Q: The target is VRR-DNA nuclease: MKIPSWLPAYGDQKFRGPCPPEGAEQITFFNQLRAKYPDSYGVIAIHPRNEGKRTHQQTARQKAEGMTKGASDIIIPGSPAFCCELKRQDHTKSQWQEGQIDYLEYARKQGAFVCVAFGWEAAWEALQEWISITKN

The starting nanobody, numbered sequentially, is: DVQLVESGGGLVQPGGSLRLSCAASESISSFNSMAWYRQGPGEQRELVAVITRKDWTMYADSVKGRFTISRDNAKNMVYLLMSNLRPEDTAVYYCNRNKEGPWGQGTQVTVSS

The two are predicted to dock like this:
């Protein structure tokens, strides 16, 4: 998949082969986060959920209640905020969904740490960089 | 411990430019982030700019739009390009790994008409 020049990317962009689906990578990331940071980042990190079968009425209601299409897979409040889009380790098996790039760009303009990560370990690398800058 | 040596400071007139350099004793490509700090007379050391391994950057409001942090992994260097300098930018400038490890001697920047 094509990555905007302004967007930091984590993981091996040359990797090709079998790899877990994005949902499995998300589960692993949040399990690790809650295990490692049970009294901090593991409490406040959120995955905005956009999945599931919905009618037009249900979609409209969720948007009115504050659902944002394209919101990043991993959001952690902070100064700056952390916004990470999680993709498969083999990025050629993933694609951008509607609104995902726009969300990252808007968040970046508000000062957020933004990235795309190819697999949960790449997202973990991004997390460590973000933690390092919050110590300043 | 990583050794960090700052250089490139000097005396400059308001509106002038300087490029500060930070030479590291270890590979900077493995550092999660690097930062420039400054300390004016009688002041506490304050953050000026941050750069991460993947080139996300952040600047103090007082220098935003005038200063640019960058790095060169091949030369093992971190830079601070300072433009349109003002008297209030007068300080000793330091680089560090997010306040980790020992501080270097710094490099003096003096902006005076």
């Amino acid at each position: 998949m094509k990555i905007p020049s302004w967007l930091p990317a984590y993981g091996d962009q040359k990797f090709r082969g079998p790899c877990p689906p994005e949902g499995a990578e998300q589960i692993t990331f949040f399990n690790q986060l809650r295990a490692k940071y049970p009294d901090s980042y593991g409490v406040i990190a959120i995955h905005p959920r956009n999945e599931g079968k919905r009618t037009h009425q249900q979609t409209a209601r969720q948007k009115a209640e504050g659902m944002t299409k394209g919101a990043s897979d991993i959001i952690i409040p902070g100064s700056p905020a952390f916004c990470c889009e999680l993709k498969r380790q083999d990025h050629t098996k993933s694609q951008w969904q509607e609104g995902q790039i726009d969300y990252l760009e808007y968040a970046r303009k508000q000062g957020a740490f933004v990235c795309v990560a190819f697999g949960w370990e790449a997202a973990w690398e991004a997390l460590q960089e973000w933690i390092s800058i919050t110590k300043n | 411990d990583v050794q960090l040596v700052e250089s490139g400071g000097g005396l400059v007139q308001p509106g002038g430019s300087l490029r500060l350099s930070c030479a590291a004793s270890e590979s900077i490509s493995s550092f999660n982030s690097m930062a420039w700090y400054r300390q004016g007379p009688g002041e506490q050391r304050e953050l000026v700019a941050v750069i991460t391994r993947k080139d996300w950057t952040m600047y103090a409001d007082s220098v935003k739009g005038r200063f640019t942090i960058s790095r060169d992994n091949a030369k093992n260097m971190v830079y601070l390009l300072m433009s349109n300098l003002r008297p209030e930018d007068t300080a000793v400038y330091y680089c560090n790994r997010n306040k980790e490890g020992p501080w270097g001697q710094g490099t003096q920047v003096t902006v005076s008409s």

A: All structures and binding effects here are model predictions, so experiments might show something different.

Q: Does the binder's arginine 53 to glutamine mutation weaken or strengthen association with the target?

A: It is predicted to weaken it. In the parent, the best design so far, Arg53 in CDR2 forms salt bridges with target Glu125 and Glu129. Neutral glutamine cannot, but the variant has no reliable placement, leaving the cause uncertain.

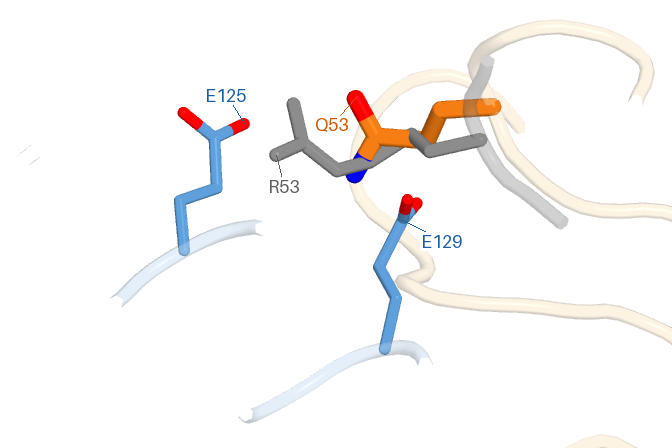
Arginine 53 to glutamine beside Glu125 and Glu129, with the old side chain gray, the new one orange and target residues blue. In every panel, a dashed line is a polar contact in that particular model; the text follows the consensus of the predictions, so the two can differ.

Q: How's binding affected by lysine 54 to arginine?

A: Negatively, in the prediction. Lys54 in CDR2 rests against target Tyr10. Arginine keeps the charge with a broader tip, but the model cannot place this variant with confidence.

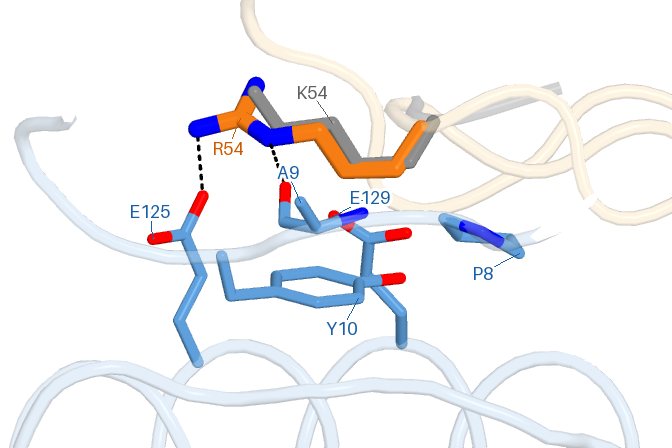
Lysine 54 to arginine near target Pro8, Ala9 and Tyr10.

Q: Give me a call on valine 50 to phenylalanine: keep, cut, or indifferent?

A: Cut; predicted binding worsens. Val50 in CDR2 meets Ile133 on the target's helix. A ring may crowd that spot, though no dependable structure confirms it.

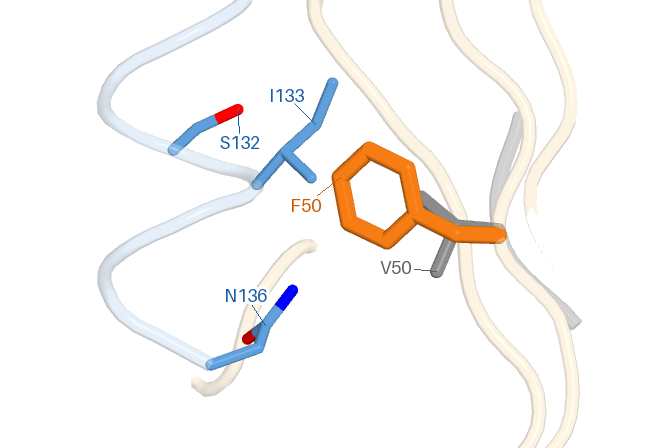
Valine 50 to phenylalanine near target Ser132, Ile133 and Asn136.

Q: Does arginine 53 to tyrosine weaken or strengthen association?

A: The model expects weakening. A bulky, uncharged ring replaces the partner of the target's two glutamates, and its contacts remain unresolved.

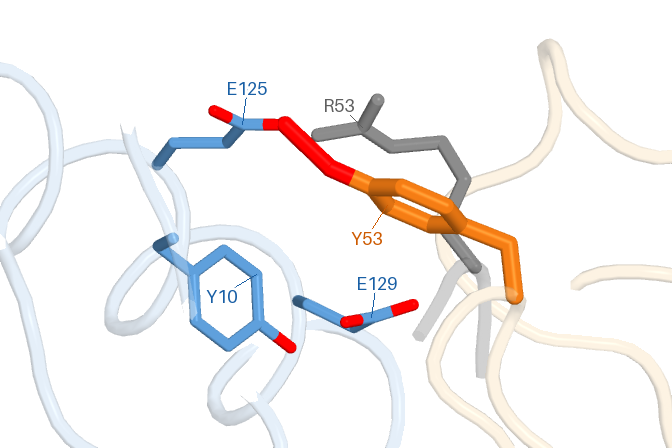
Arginine 53 to tyrosine near target Tyr10, Glu125 and Glu129.

Q: What about asparagine 32 to glutamate with arginine 53 to lysine?

A: Predicted binding suffers. Asn32 in CDR1 lies against target Gln128 and Glu129, where an acid could be repelled, while lysine preserves the charge at 53. With paired mutations and an uncertain structure, neither can be singled out.

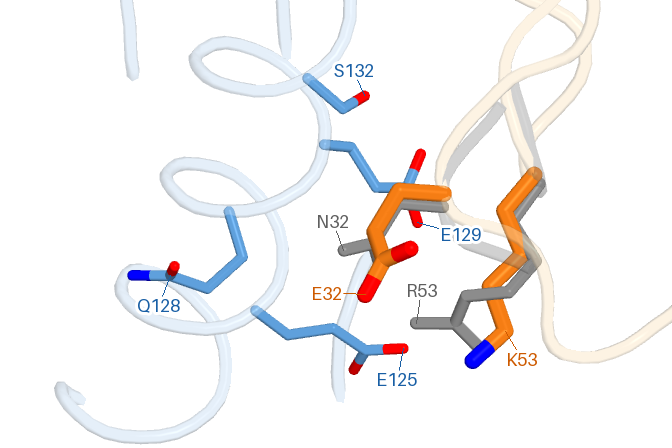
Asparagine 32 to glutamate and arginine 53 to lysine near target Glu125, Gln128 and Glu129.

Q: Keep, cut, or indifferent on lysine 99 to arginine?

A: Indifferent; computed binding is about flat. Either side chain at this CDR3 position only grazes target Lys135 and Asn136. The starting design remains the parent.

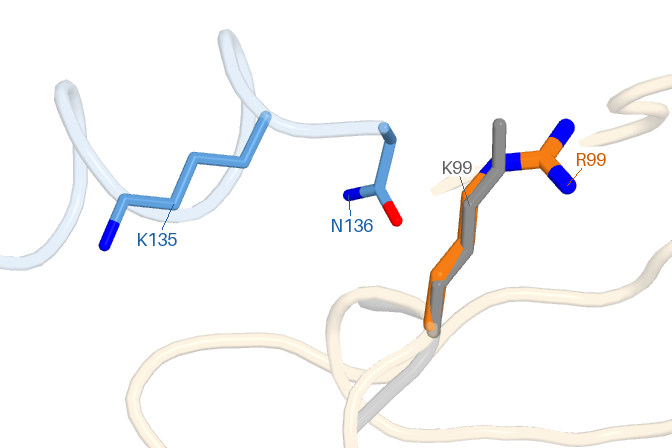
Lysine 99 to arginine beside target Lys135 and Asn136.

Q: Does tryptophan 56 to glutamine weaken or strengthen association?

A: It strengthens it in the model, making this the new parent. Trp56 in CDR2 covers target Pro80, Ala112, Phe113 and Ile133 and hydrogen-bonds to the Ala112 backbone. Gln56 instead touches target Pro8 and Phe113 and hydrogen-bonds to Tyr10 and the Val114 backbone. A slim amide, able to both donate and accept hydrogen bonds, seems to suit this strand better.

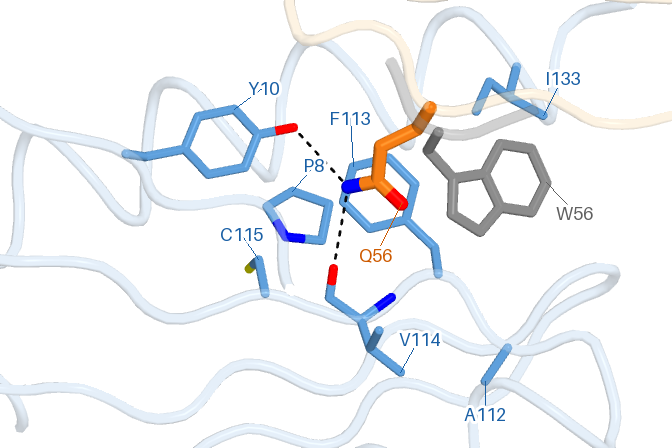
Tryptophan 56 to glutamine near target Pro8, Tyr10, Phe113 and Val114.

Q: How's binding affected by methionine 58 to phenylalanine?

A: Very positively, by prediction, so it carries forward. Met58 in CDR2 reaches target Pro80 and Ile133. Phe58 adds Ala112 and Phe113, its ring apparently filling the hydrophobic patch Trp56 once covered. Binder Lys54 also gains a hydrogen bond to the target's Ala9 backbone, although framework Tyr37 loses one to target Asn136.

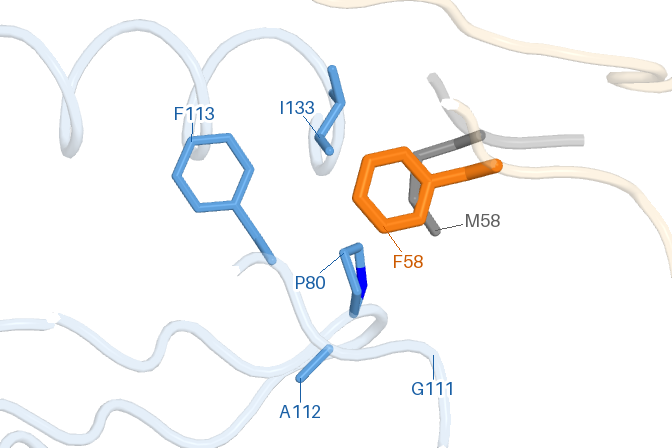
Methionine 58 to phenylalanine among target Pro80, Ala112, Phe113 and Ile133.

Q: Your call on arginine 53 to threonine with asparagine 98 to threonine?

A: Keep; predicted binding improves, and both join the parent. Thr53 gives up the salt bridges but hydrogen-bonds to target Glu129 through side chain and backbone. In CDR3, Asn98 bonds to the backbone of target Ser132, whereas Thr98 bonds to its side chain and also touches Ile133. Binder Ser33 switches its hydrogen bond from Ser132 to Glu129. Short hydroxyl side chains seem to fit this helix, but credit belongs to the pair.

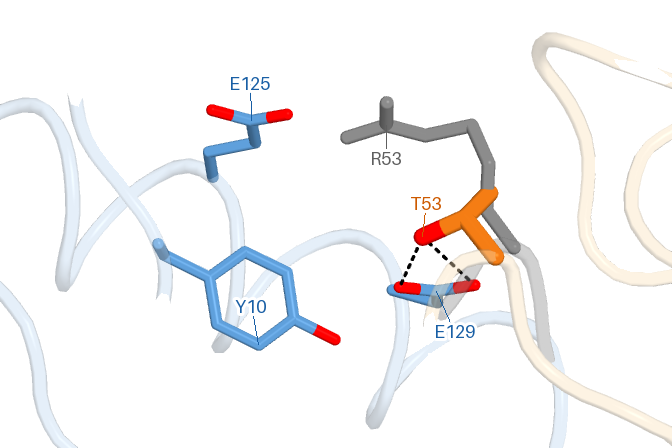
Arginine 53 to threonine near target Tyr10, Glu125 and Glu129.

Q: Does returning glutamine 56 to tryptophan weaken or strengthen association?

A: It greatly weakens the modelled association. Tryptophan regains its old contacts but drops those with target Pro8 and the Val114 backbone, while binder Phe58 loses target Pro80 and Ala112. The two rings probably compete for one patch.

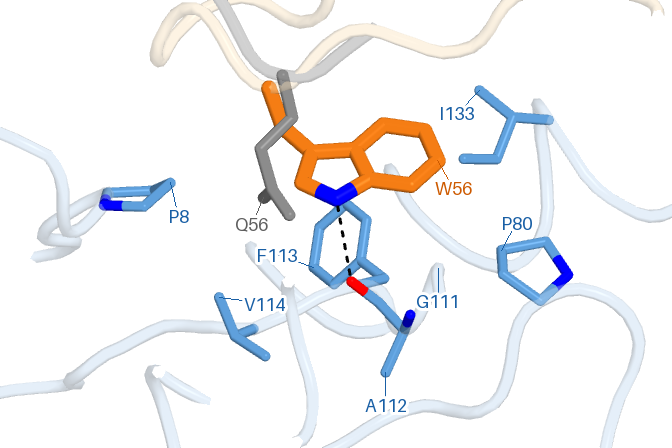
Glutamine 56 to tryptophan near target Pro80, Ala112, Phe113 and Val114.

Q: How's binding affected by phenylalanine 58 to arginine?

A: Very negatively, the model says. Arg58 leaves target Pro80, Ala112 and Phe113, keeps Ile133, and reaches Lys135 and the Thr134 backbone. The binder shifts, breaking the hydrogen bonds from its Gln56 and Thr98. The hydrophobic patch likely accommodates a charge poorly.

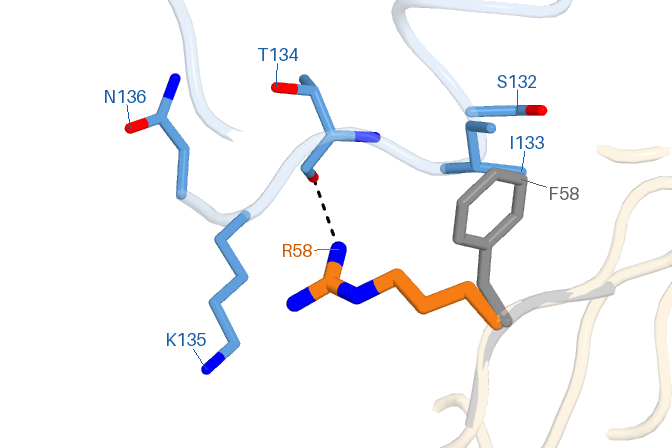
Phenylalanine 58 to arginine near target Ile133, Thr134 and Lys135, with the old binder overlaid on the new pose.

Q: Keep, cut, or indifferent on glutamine 56 to glycine with threonine 98 to leucine?

A: Cut; expected binding falls sharply. Gly56 merely brushes target Pro8, losing Phe113 and the bond to Val114. Leu98 still meets target Ser132 and Ile133 but has no hydroxyl to bond with. Either loss could contribute.

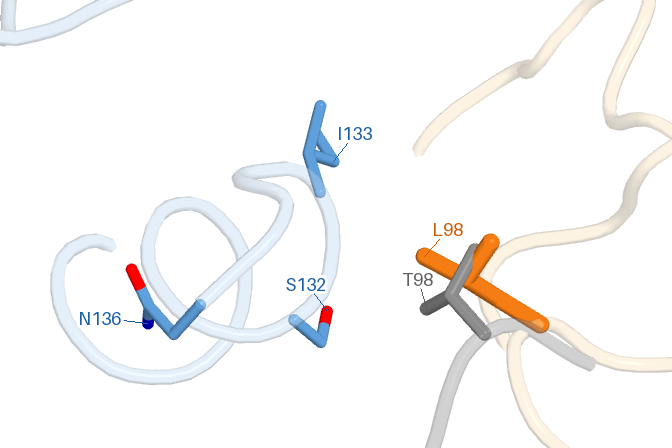
Threonine 98 to leucine beside target Ser132, Ile133 and Asn136.

Q: Does serine 33 to aspartate with phenylalanine 58 to tyrosine weaken or strengthen association?

A: The prediction is a large weakening, with no trustworthy arrangement of the complex. Aspartate puts an acid where Ser33 in CDR1 bonds to target Glu129, and tyrosine brings a hydroxyl to the hydrophobic patch. Both are plausible liabilities, but neither is isolated.

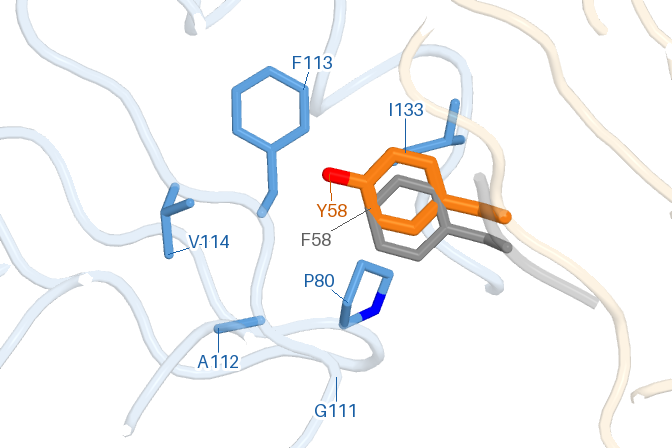
Phenylalanine 58 to tyrosine near target Pro80, Ala112, Phe113 and Ile133.

Q: How's binding affected by threonine 52 to serine with threonine 98 to serine?

A: Negatively, as computed. Ser52 in CDR2 keeps target Glu129 but loses Phe113. Ser98 leaves target Ser132 and Ile133 and only skims Asn136, while binder Lys99 gains a bond to the target's Lys135 backbone. Each mutation removes a methyl group, suggesting that hydroxyls alone are not enough.

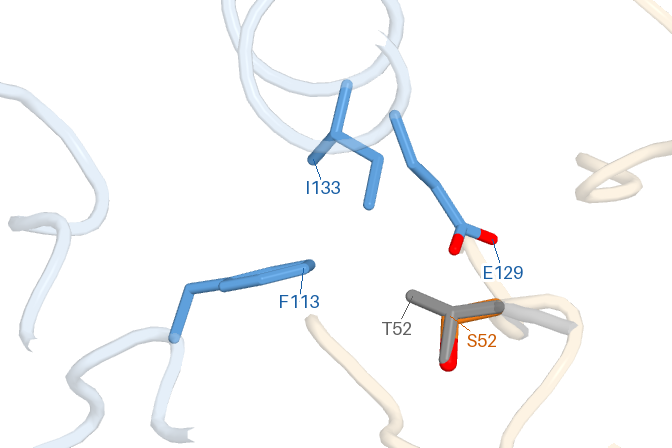
Threonine 52 to serine near target Phe113, Glu129 and Ile133.

Q: Your call on serine 33 to asparagine with threonine 98 to isoleucine?

A: Cut; modelled binding worsens. Asn33 still touches target Glu129 but hydrogen-bonds to Ser132 instead. Ile98 retains contact with target Ser132 and Ile133, without threonine's hydrogen bond.

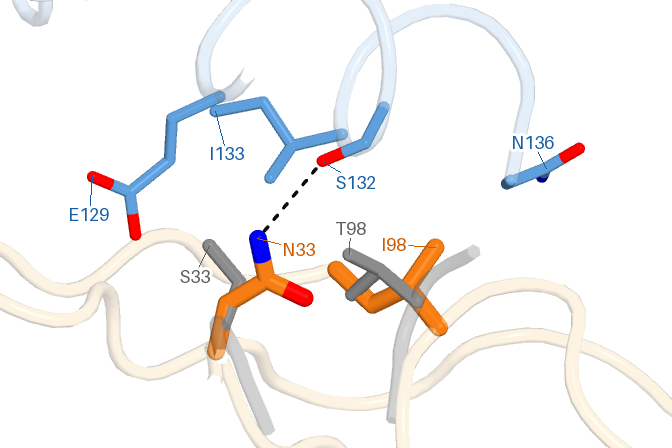
Serine 33 to asparagine and threonine 98 to isoleucine near target Glu129, Ser132 and Ile133.

Q: Does serine 33 to asparagine alone weaken or strengthen association?

A: It is predicted to weaken it. The hydrogen bond again moves from target Glu129 to Ser132, so serine's small hydroxyl seems the better partner for that glutamate. This mutation is costly by itself, leaving isoleucine's share in the previous variant unclear.

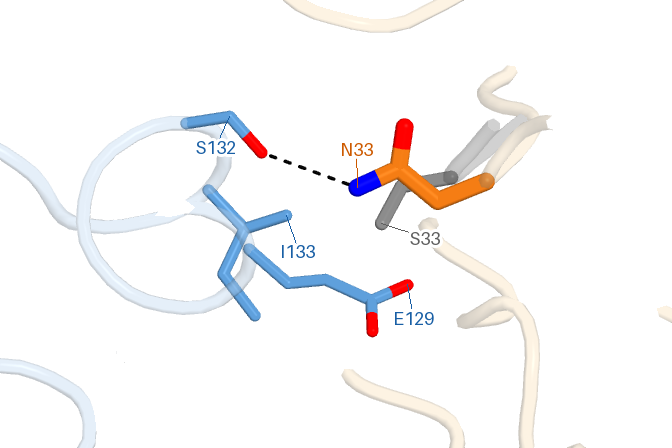
Serine 33 to asparagine beside target Glu129, Ser132 and Ile133.

Q: Which design comes out best?

A: The one combining Thr53, Gln56, Phe58 and Thr98. It has a confidently modelled interface and far better predicted binding than the start.

Its sequence is: DVQLVESGGGLVQPGGSLRLSCAASESISSFNSMAWYRQGPGEQRELVAVITTKDQTFYADSVKGRFTISRDNAKNMVYLLMSNLRPEDTAVYYCNRTKEGPWGQGTQVTVSS

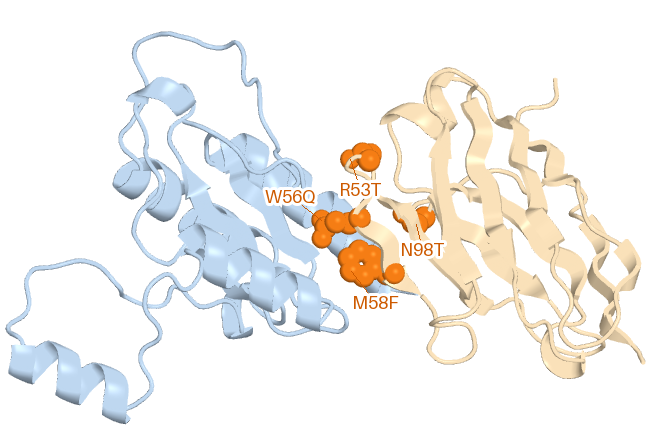
The whole final complex, target pale blue and binder pale orange, with side chains that differ from the start as orange spheres.

Q: What does this target want from a binder?

A: The predictions favor a nonpolar aromatic ring at binder position 58, covering target Pro80, Ala112, Phe113 and Ile133, with a slim amide at 56 bonding to the target's Val114 backbone. Along the helix they favor small hydroxyl side chains: Ser33 and Thr53 bonding to target Glu129, Thr98 bonding to Ser132, and Thr52 spanning Glu129 and Phe113. Binder Val50 and Lys54 are worth retaining, while 99 tolerates either lysine or arginine.

They disfavor a competing ring at 56, arginine at 54 or 58, phenylalanine at 50, glutamine or tyrosine at 53, and asparagine at 33. Acids near target Glu129 and other replacements for binder Thr98 also look unfavorable, though that evidence comes only from paired mutations.